# A nanobody against a VRR-NUC domain-containing protein

The target was a VRR-NUC domain-containing protein from Hyphomicrobiales, possibly one domain of a longer chain: MERTKETDIQRAICDYLALKGYFFWRQNTGGMFREGRYFSLPKYSMRGIPDIILIKGGRFIGIEVKNKTGKLSPHQADFARECVKNGGDYIVAKSIDDVQAAGL

The starting binder was a 118-residue nanobody (VHH): QVQLQESGGGLVQAGGSLRLSCAASGSISNGDIMGWYRQAPGKEREFVAAISPYGVTLYADSVKGRFTISRDNAKNTVYLQMNSLKPEDTAVYYCAVKKYSGRSYGYWGQGTQVTVSS

The site comprised target residues R11, A12, D15, Y16, A18, L19, K20 and I96 in helices, and G21, Y22 and F23 in loops. Nanobody residues are numbered sequentially along the chain. All structures and outcomes here are predictions from a structural model, plausible but unverified by experiment.

Each mutant was made from, and compared with, the best design so far, called the parent. The first parent was the starting nanobody, which the model could not place on the target with confidence.

## 1. I51L+S52T+T57F

Once I51L+S52T+T57F was made, the predicted interaction with the target was undermined. These CDR2 edits rearranged an aliphatic side chain, added a methyl group to a serine and introduced an aromatic ring. Neither design had a reliable placement, so contacts could not explain the loss, and the parent was kept.

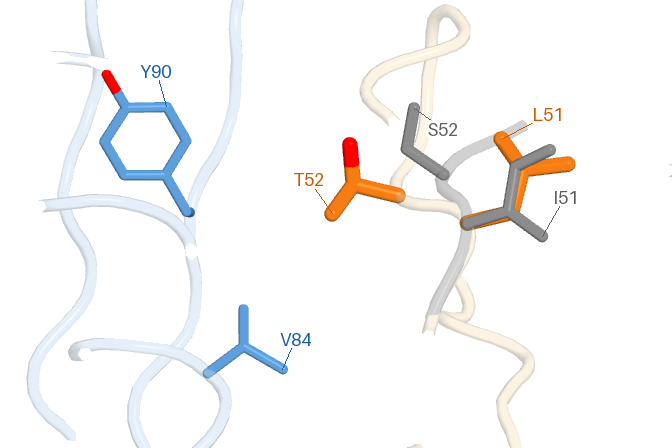
S52T and I51L near target V84 and Y90, with the old binder laid onto the new pose, old side chains gray, new ones orange and target residues blue. Dashes in these pictures mark polar contacts in a single prediction; the text goes by what most predictions agree on, which may be fewer bonds.

## 2. Y54S

With Y54S, the binder was predicted to hold the target about as firmly as before. Trading this CDR2 ring for a small polar side chain left the binding mode unresolved, so the tie said little about the position. The parent kept Y54.

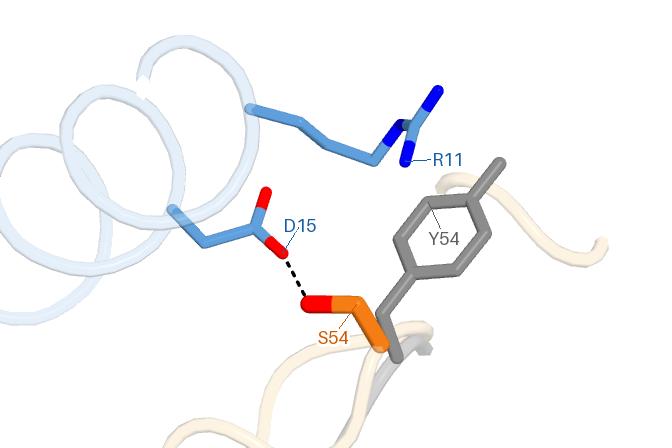
Y54S beside target R11 and D15.

## 3. L58T

As modelled, L58T lowered affinity. Threonine offered CDR2 less nonpolar surface than leucine, but with neither design dependably docked, no particular contact could be blamed. L58 stayed.

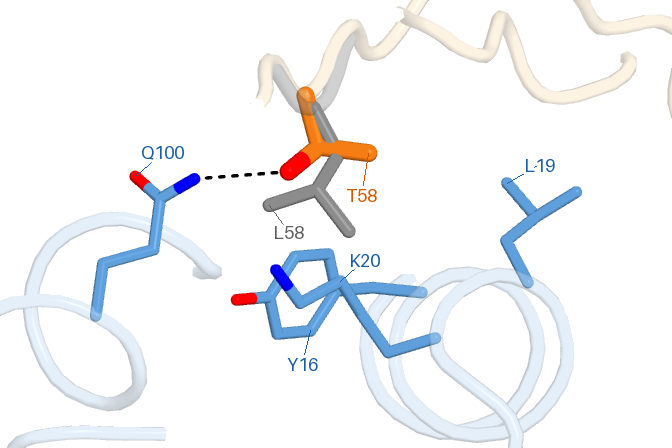
L58T near target Y16, L19, K20 and Q100, with the old binder laid onto the new pose.

## 4. I33F

The predicted binding outcome for I33F, set against the parent, was a gain. A credible complex now emerged, with F33 of CDR1 resting against target A18 and L19. The larger ring plausibly helped by covering this nonpolar patch of helix. In the same complex, the nanobody's CDR2 lay against target D15 and L19. This mutant became the parent.

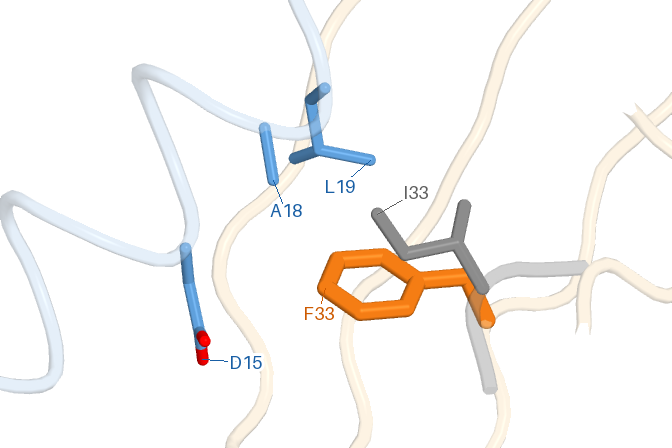
I33F beside target D15, A18 and L19.

## 5. F33M+S52M+P53S

Once F33M+S52M+P53S was made, the modelled interaction was severely weakened. In the parent, F33 lay on target A18 and L19, S52 pressed against target D15 and hydrogen-bonded to it, and P53 grazed the same aspartate. The mutant gave up the ring, the hydroxyl at 52 and the proline's rigidity together, and no longer had a trustworthy placement. The damage could not be apportioned, and all the edits were dropped.

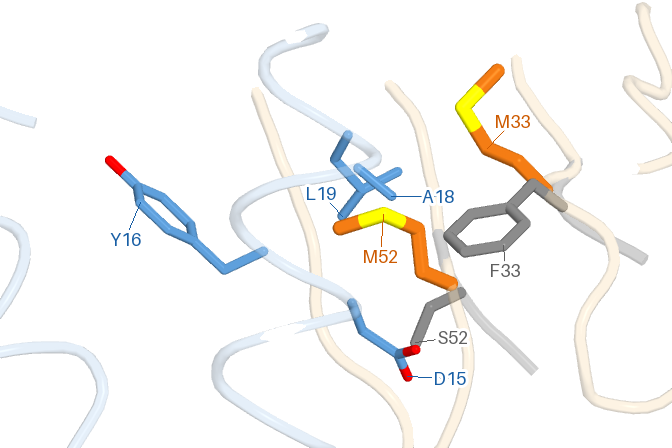
S52M and F33M near target D15, Y16, A18 and L19, with the mutant laid onto the parent's pose.

## 6. S52G

With S52G, the binder was expected to hold the target less firmly. Glycine removed the side chain that had touched and hydrogen-bonded to target D15, and the docking became uncertain. In this parent, the serine apparently helped to locate CDR2 on the helix, and it was retained.

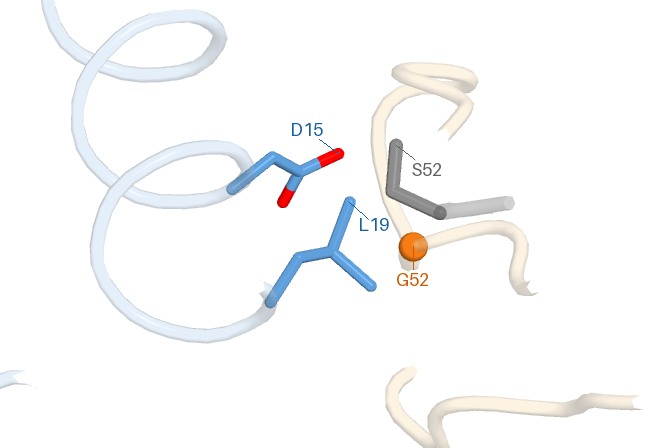
S52G beside target D15 and L19.

## 7. V56E

V56E sharply lowered the predicted affinity. The parent's V56, in CDR2, nestled among target A12, D15, Y16, L19 and I96, whereas the mutant could not be placed reliably. A glutamate there would have to bury its charge in largely nonpolar surroundings next to another acid, a likely reason for the loss. The edit was discarded.

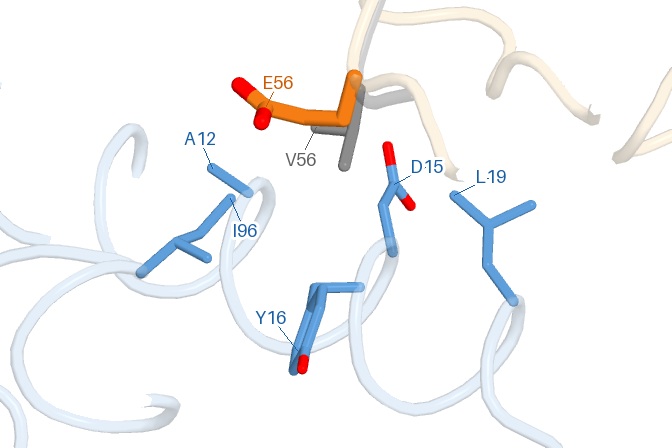
V56E among target A12, D15, Y16, L19 and I96, with the mutant laid onto the parent's pose.

## 8. L58T

For L58T, now made in the parent carrying F33, the computed outcome was a large loss. L58 had leaned on target L19 and K20, and without it the model found no convincing arrangement. Leucine can pack against both another leucine and the hydrocarbon stem of a lysine. The shorter, more polar threonine probably could not supply that surface, and L58 again stayed.

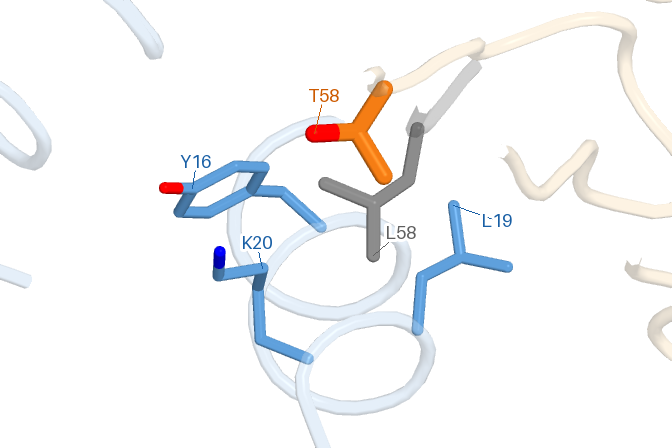
L58T beside target Y16, L19 and K20.

## 9. A50G

Once A50G was made, the predicted interaction was strengthened. This residue at the start of CDR2 only brushed target L19, both as alanine and as glycine, so its contacts did not account for the gain. Removing the methyl group may have given the loop room to settle. A50G was carried forward alongside I33F.

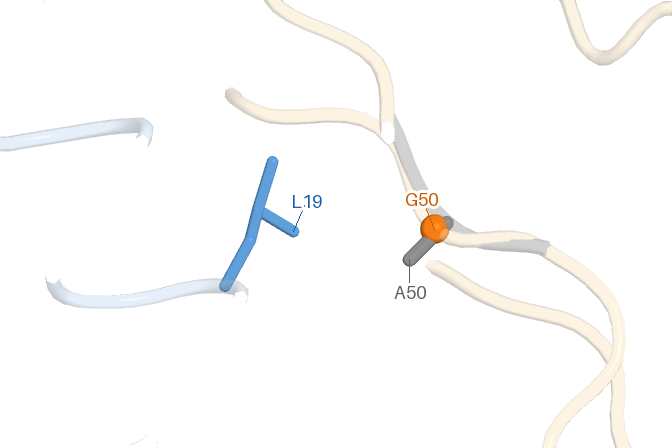
A50G beside target L19.

## 10. F33I+S52G+G106D

With F33I+S52G+G106D, the binder was predicted to hold the target more firmly. In CDR1, F33 had covered target D15, A18 and L19, while the restored isoleucine met only A18. Glycine at 52 gave up the serine's hydrogen bond and lay lightly against target D15 and L19. Position 106, in CDR3, made no lasting contact before or after.

The new contacts arose nearby in CDR2, where P53 and Y54 packed against target D15 and the backbone of Y54 hydrogen-bonded to it. Smaller side chains may have let the loop approach the helix more closely. No single edit could take the credit, but S52G had been harmful alone in an earlier parent, which suggested that its effect depended on its neighbours. This mutant became the parent.

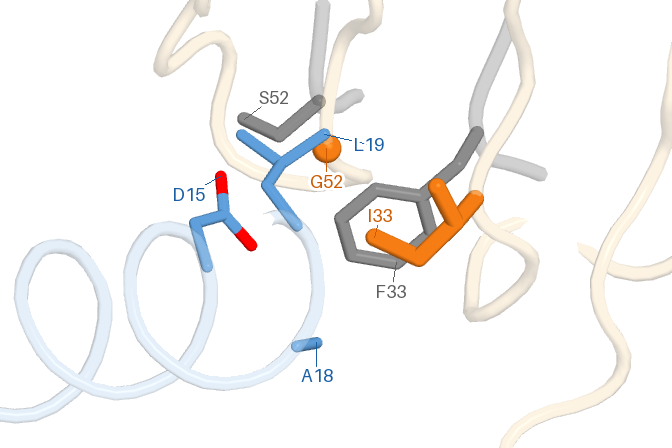
F33I and S52G beside target D15, A18 and L19.

## 11. V56G

In the model, V56G reduced affinity. The backbone hydrogen bond from position 56 to target D15 survived, but the valine's packing against target A12, D15, L19 and I96 disappeared, as did the packing of P53 on D15. Taken with V56E, this suggested that the position needed a nonpolar side chain to fill the space, in addition to its backbone bond. V56 was kept.

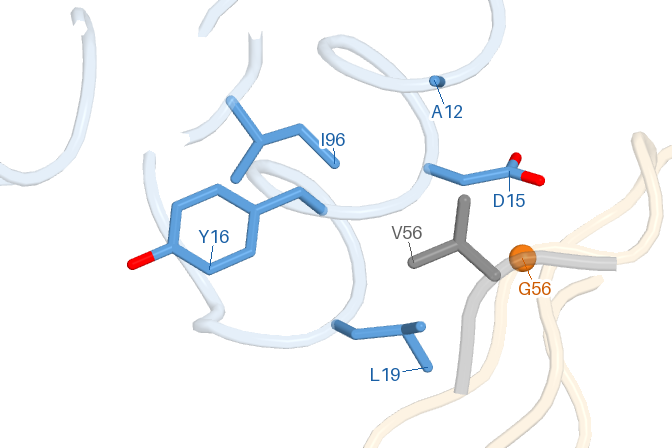
V56G among target A12, D15, Y16, L19 and I96.

## 12. Y54D

Relative to the parent, the predicted result of Y54D was a heavy loss. Like the tyrosine, the aspartate lay against target R11 and D15 and made a backbone hydrogen bond to D15. It even added a salt bridge to R11, but in doing so brought its negative charge close to that of D15. The repulsion, perhaps with the loss of the ring's broad surface, seemed to outweigh the new ion pair. The parent stood.

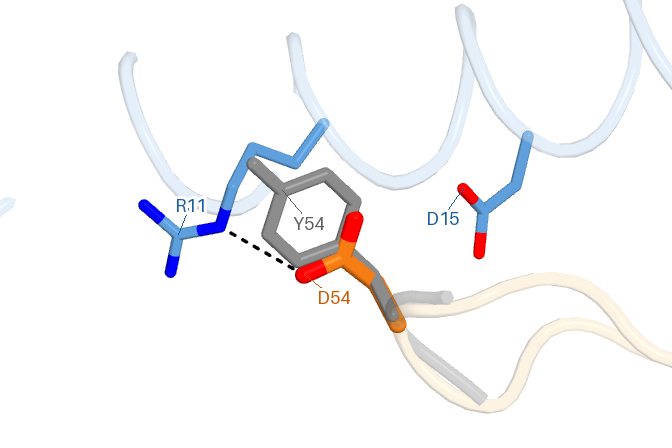
Y54D beside target R11 and D15.

## 13. Y100W

Once Y100W was made, the modelled interaction remained much as in the parent. Y100 of CDR3 had no persistent contact with the target, whereas the larger tryptophan reached target F24. This added aromatic packing brought no clear predicted benefit, and the edit was not adopted.

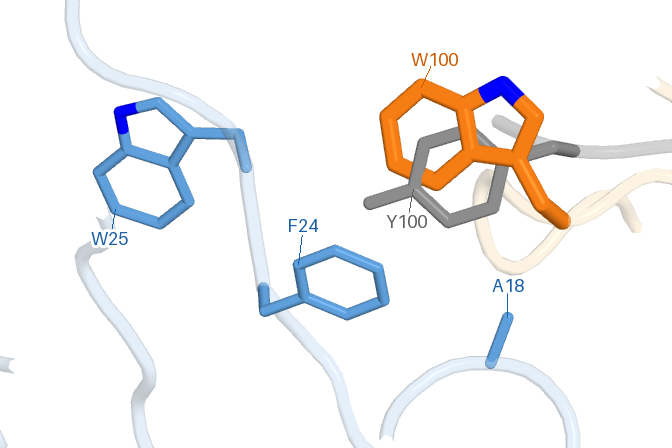
Y100W near target A18, F24 and W25.

## 14. I51F+P53M+G55L

With I51F+P53M+G55L, the binder was expected to hold the target far less firmly. Position 51 still only skimmed target L19. M53 made a backbone hydrogen bond to target D15 in place of the proline's packing, while L55 lost the backbone bond that glycine had made to D15.

The changes spread across the interface. Framework Y37 hydrogen-bonded to the backbone of target L19, framework F47 packed on that leucine, and Y54 hydrogen-bonded to target R26. However, V56 left target L19 and I96, and L58 left target K20. The bulkier loop appeared to have shifted the binder, trading its nonpolar anchorage for less useful contacts. None of the edits was kept.

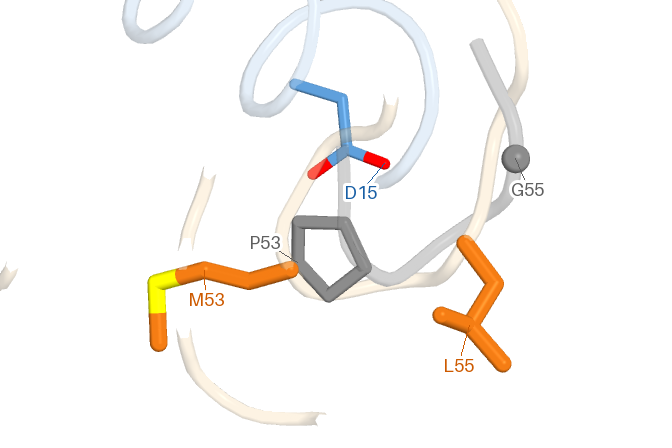
P53M and G55L beside target D15.

## 15. G52N

G52N greatly lowered the computed affinity. The parent's glycine had just touched target D15 and L19, and with asparagine there was no dependable complex. Although an amide can hydrogen-bond to aspartate, there was probably too little room for one between loop and helix. G52 remained.

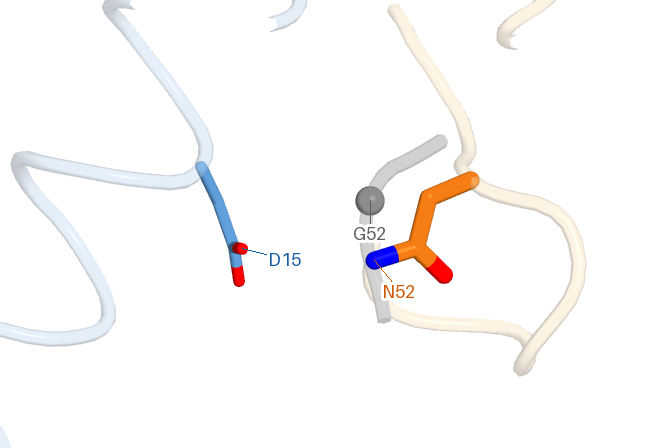
G52N beside target D15.

## 16. G52I

The predicted outcome for G52I, compared with the parent, was a large loss. Isoleucine might in principle have complemented target L19, which the glycine had only grazed, but the binder's placement became uncertain. Similar results from a polar and a nonpolar replacement pointed to size, or to a backbone shape that favoured glycine. The parent was unchanged.

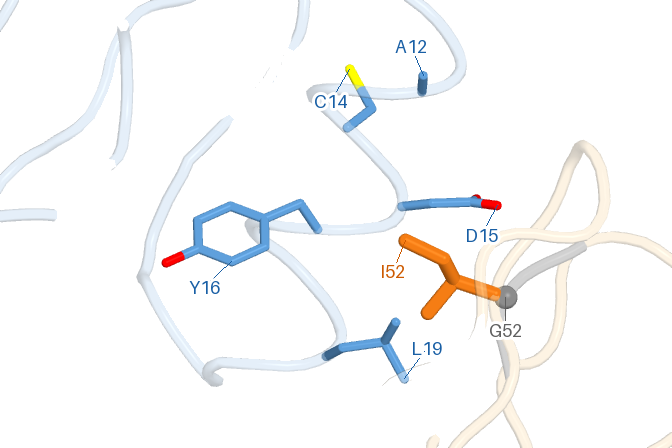
G52I near target A12, C14, D15, Y16 and L19, with the mutant laid onto the parent's pose.

## 17. G52R+Y54R+Y100L

Once G52R+Y54R+Y100L was made, the predicted interaction was badly undermined. The parent had G52 close to target D15 and L19, Y54 on target R11 and D15, and Y100 without any regular contact. The mutant could not be docked with confidence. Crowding at 52 would fit the preceding results, though the edits were not separable here, and all were set aside.

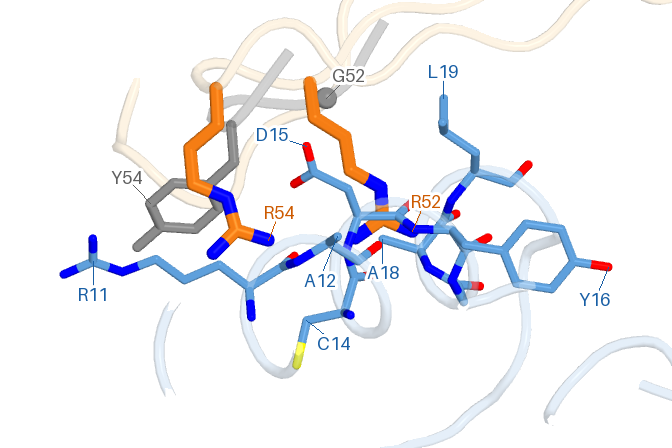
G52R and Y54R near target R11, D15, L19 and their neighbours, with the mutant laid onto the parent's pose.

## 18. Y54R

With Y54R alone, the modelled binder held the target much less firmly. The arginine formed a salt bridge to target D15 but lay against the like-charged target R11. The backbone hydrogen bonds to D15 from positions 54, 55 and 56 were all lost. This mirrored Y54D: with opposite charges side by side on the helix, a charge of either sign attracted one and probably repelled the other. The neutral tyrosine was retained.

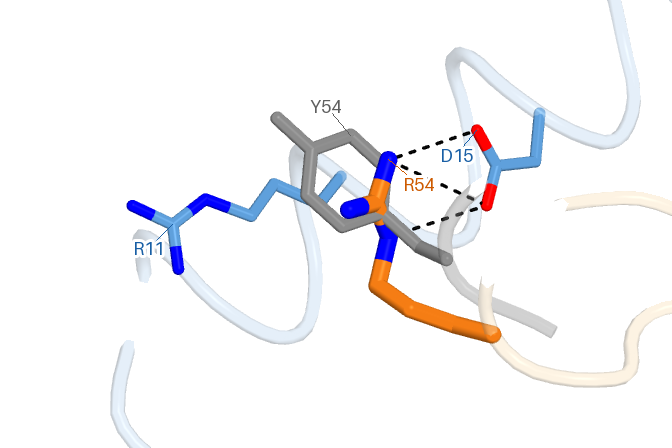
Y54R beside target R11 and D15.

## 19. G50D

G50D lowered the expected affinity. Aspartate packed against target L19, which glycine had scarcely reached, but a carboxylate pressed against a leucine gives up water without gaining a polar partner. Since alanine had also fared worse than glycine, the position seemed best left without a side chain. G50 was kept.

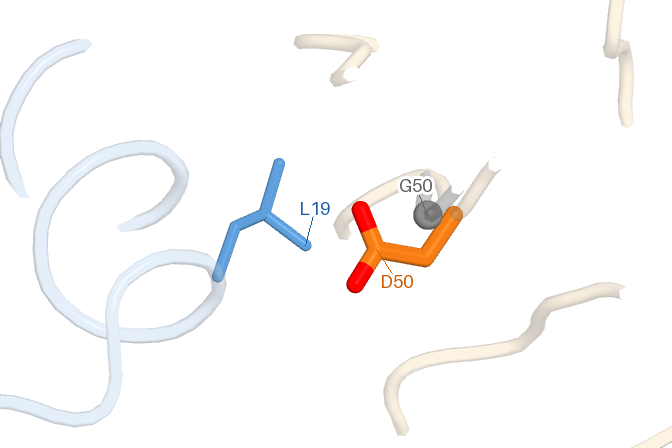
G50D beside target L19.

## What the target wants from a binder

The best design overall was mutant 10, which differed from the start by A50G+S52G+G106D, position 33 having returned to isoleucine: QVQLQESGGGLVQAGGSLRLSCAASGSISNGDIMGWYRQAPGKEREFVAGIGPYGVTLYADSVKGRFTISRDNAKNTVYLQMNSLKPEDTAVYYCAVKKYSGRSYDYWGQGTQVTVSS

Its predicted binding was far better than that of the starting nanobody, although the modelled interface was only moderately certain.

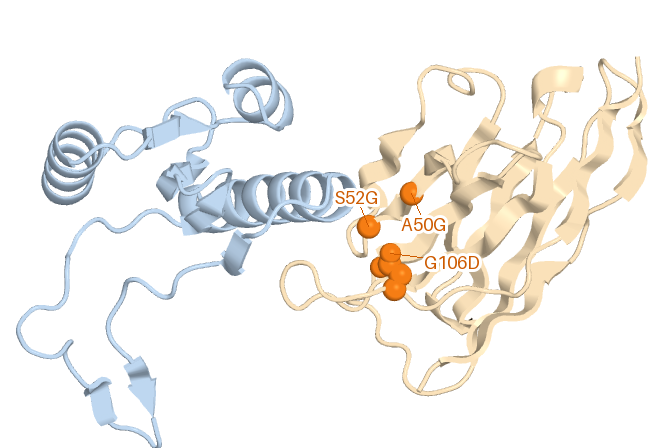
The whole final complex, with the target pale blue, the binder pale orange and the side chains that differ from the start as orange spheres.

The predictions favoured an interface carried by CDR2, with the backbone of Y54, G55 and V56 hydrogen-bonded to target D15 and P53 packed against it. Nonpolar side chains completed the fit: valine at 56 among target A12, D15, L19 and I96, and leucine at 58 across target L19 and K20. In CDR1, a hydrophobic residue at 33 covered target A18, with phenylalanine and isoleucine each serving in a different context. At 54, the uncharged tyrosine suited the adjacent target R11 and D15.

The predictions also favoured leaving room, with glycine at 50 and, in the final setting, at 52. They disfavoured bulk at 52, enlarging 51, 53 and 55 together, shortening 56 or 58, an acid at 50 or 56, and a charge of either sign at 54. Extra contacts, even salt bridges, were predicted to be poor bargains when they brought like charges together or displaced CDR2 from the helix.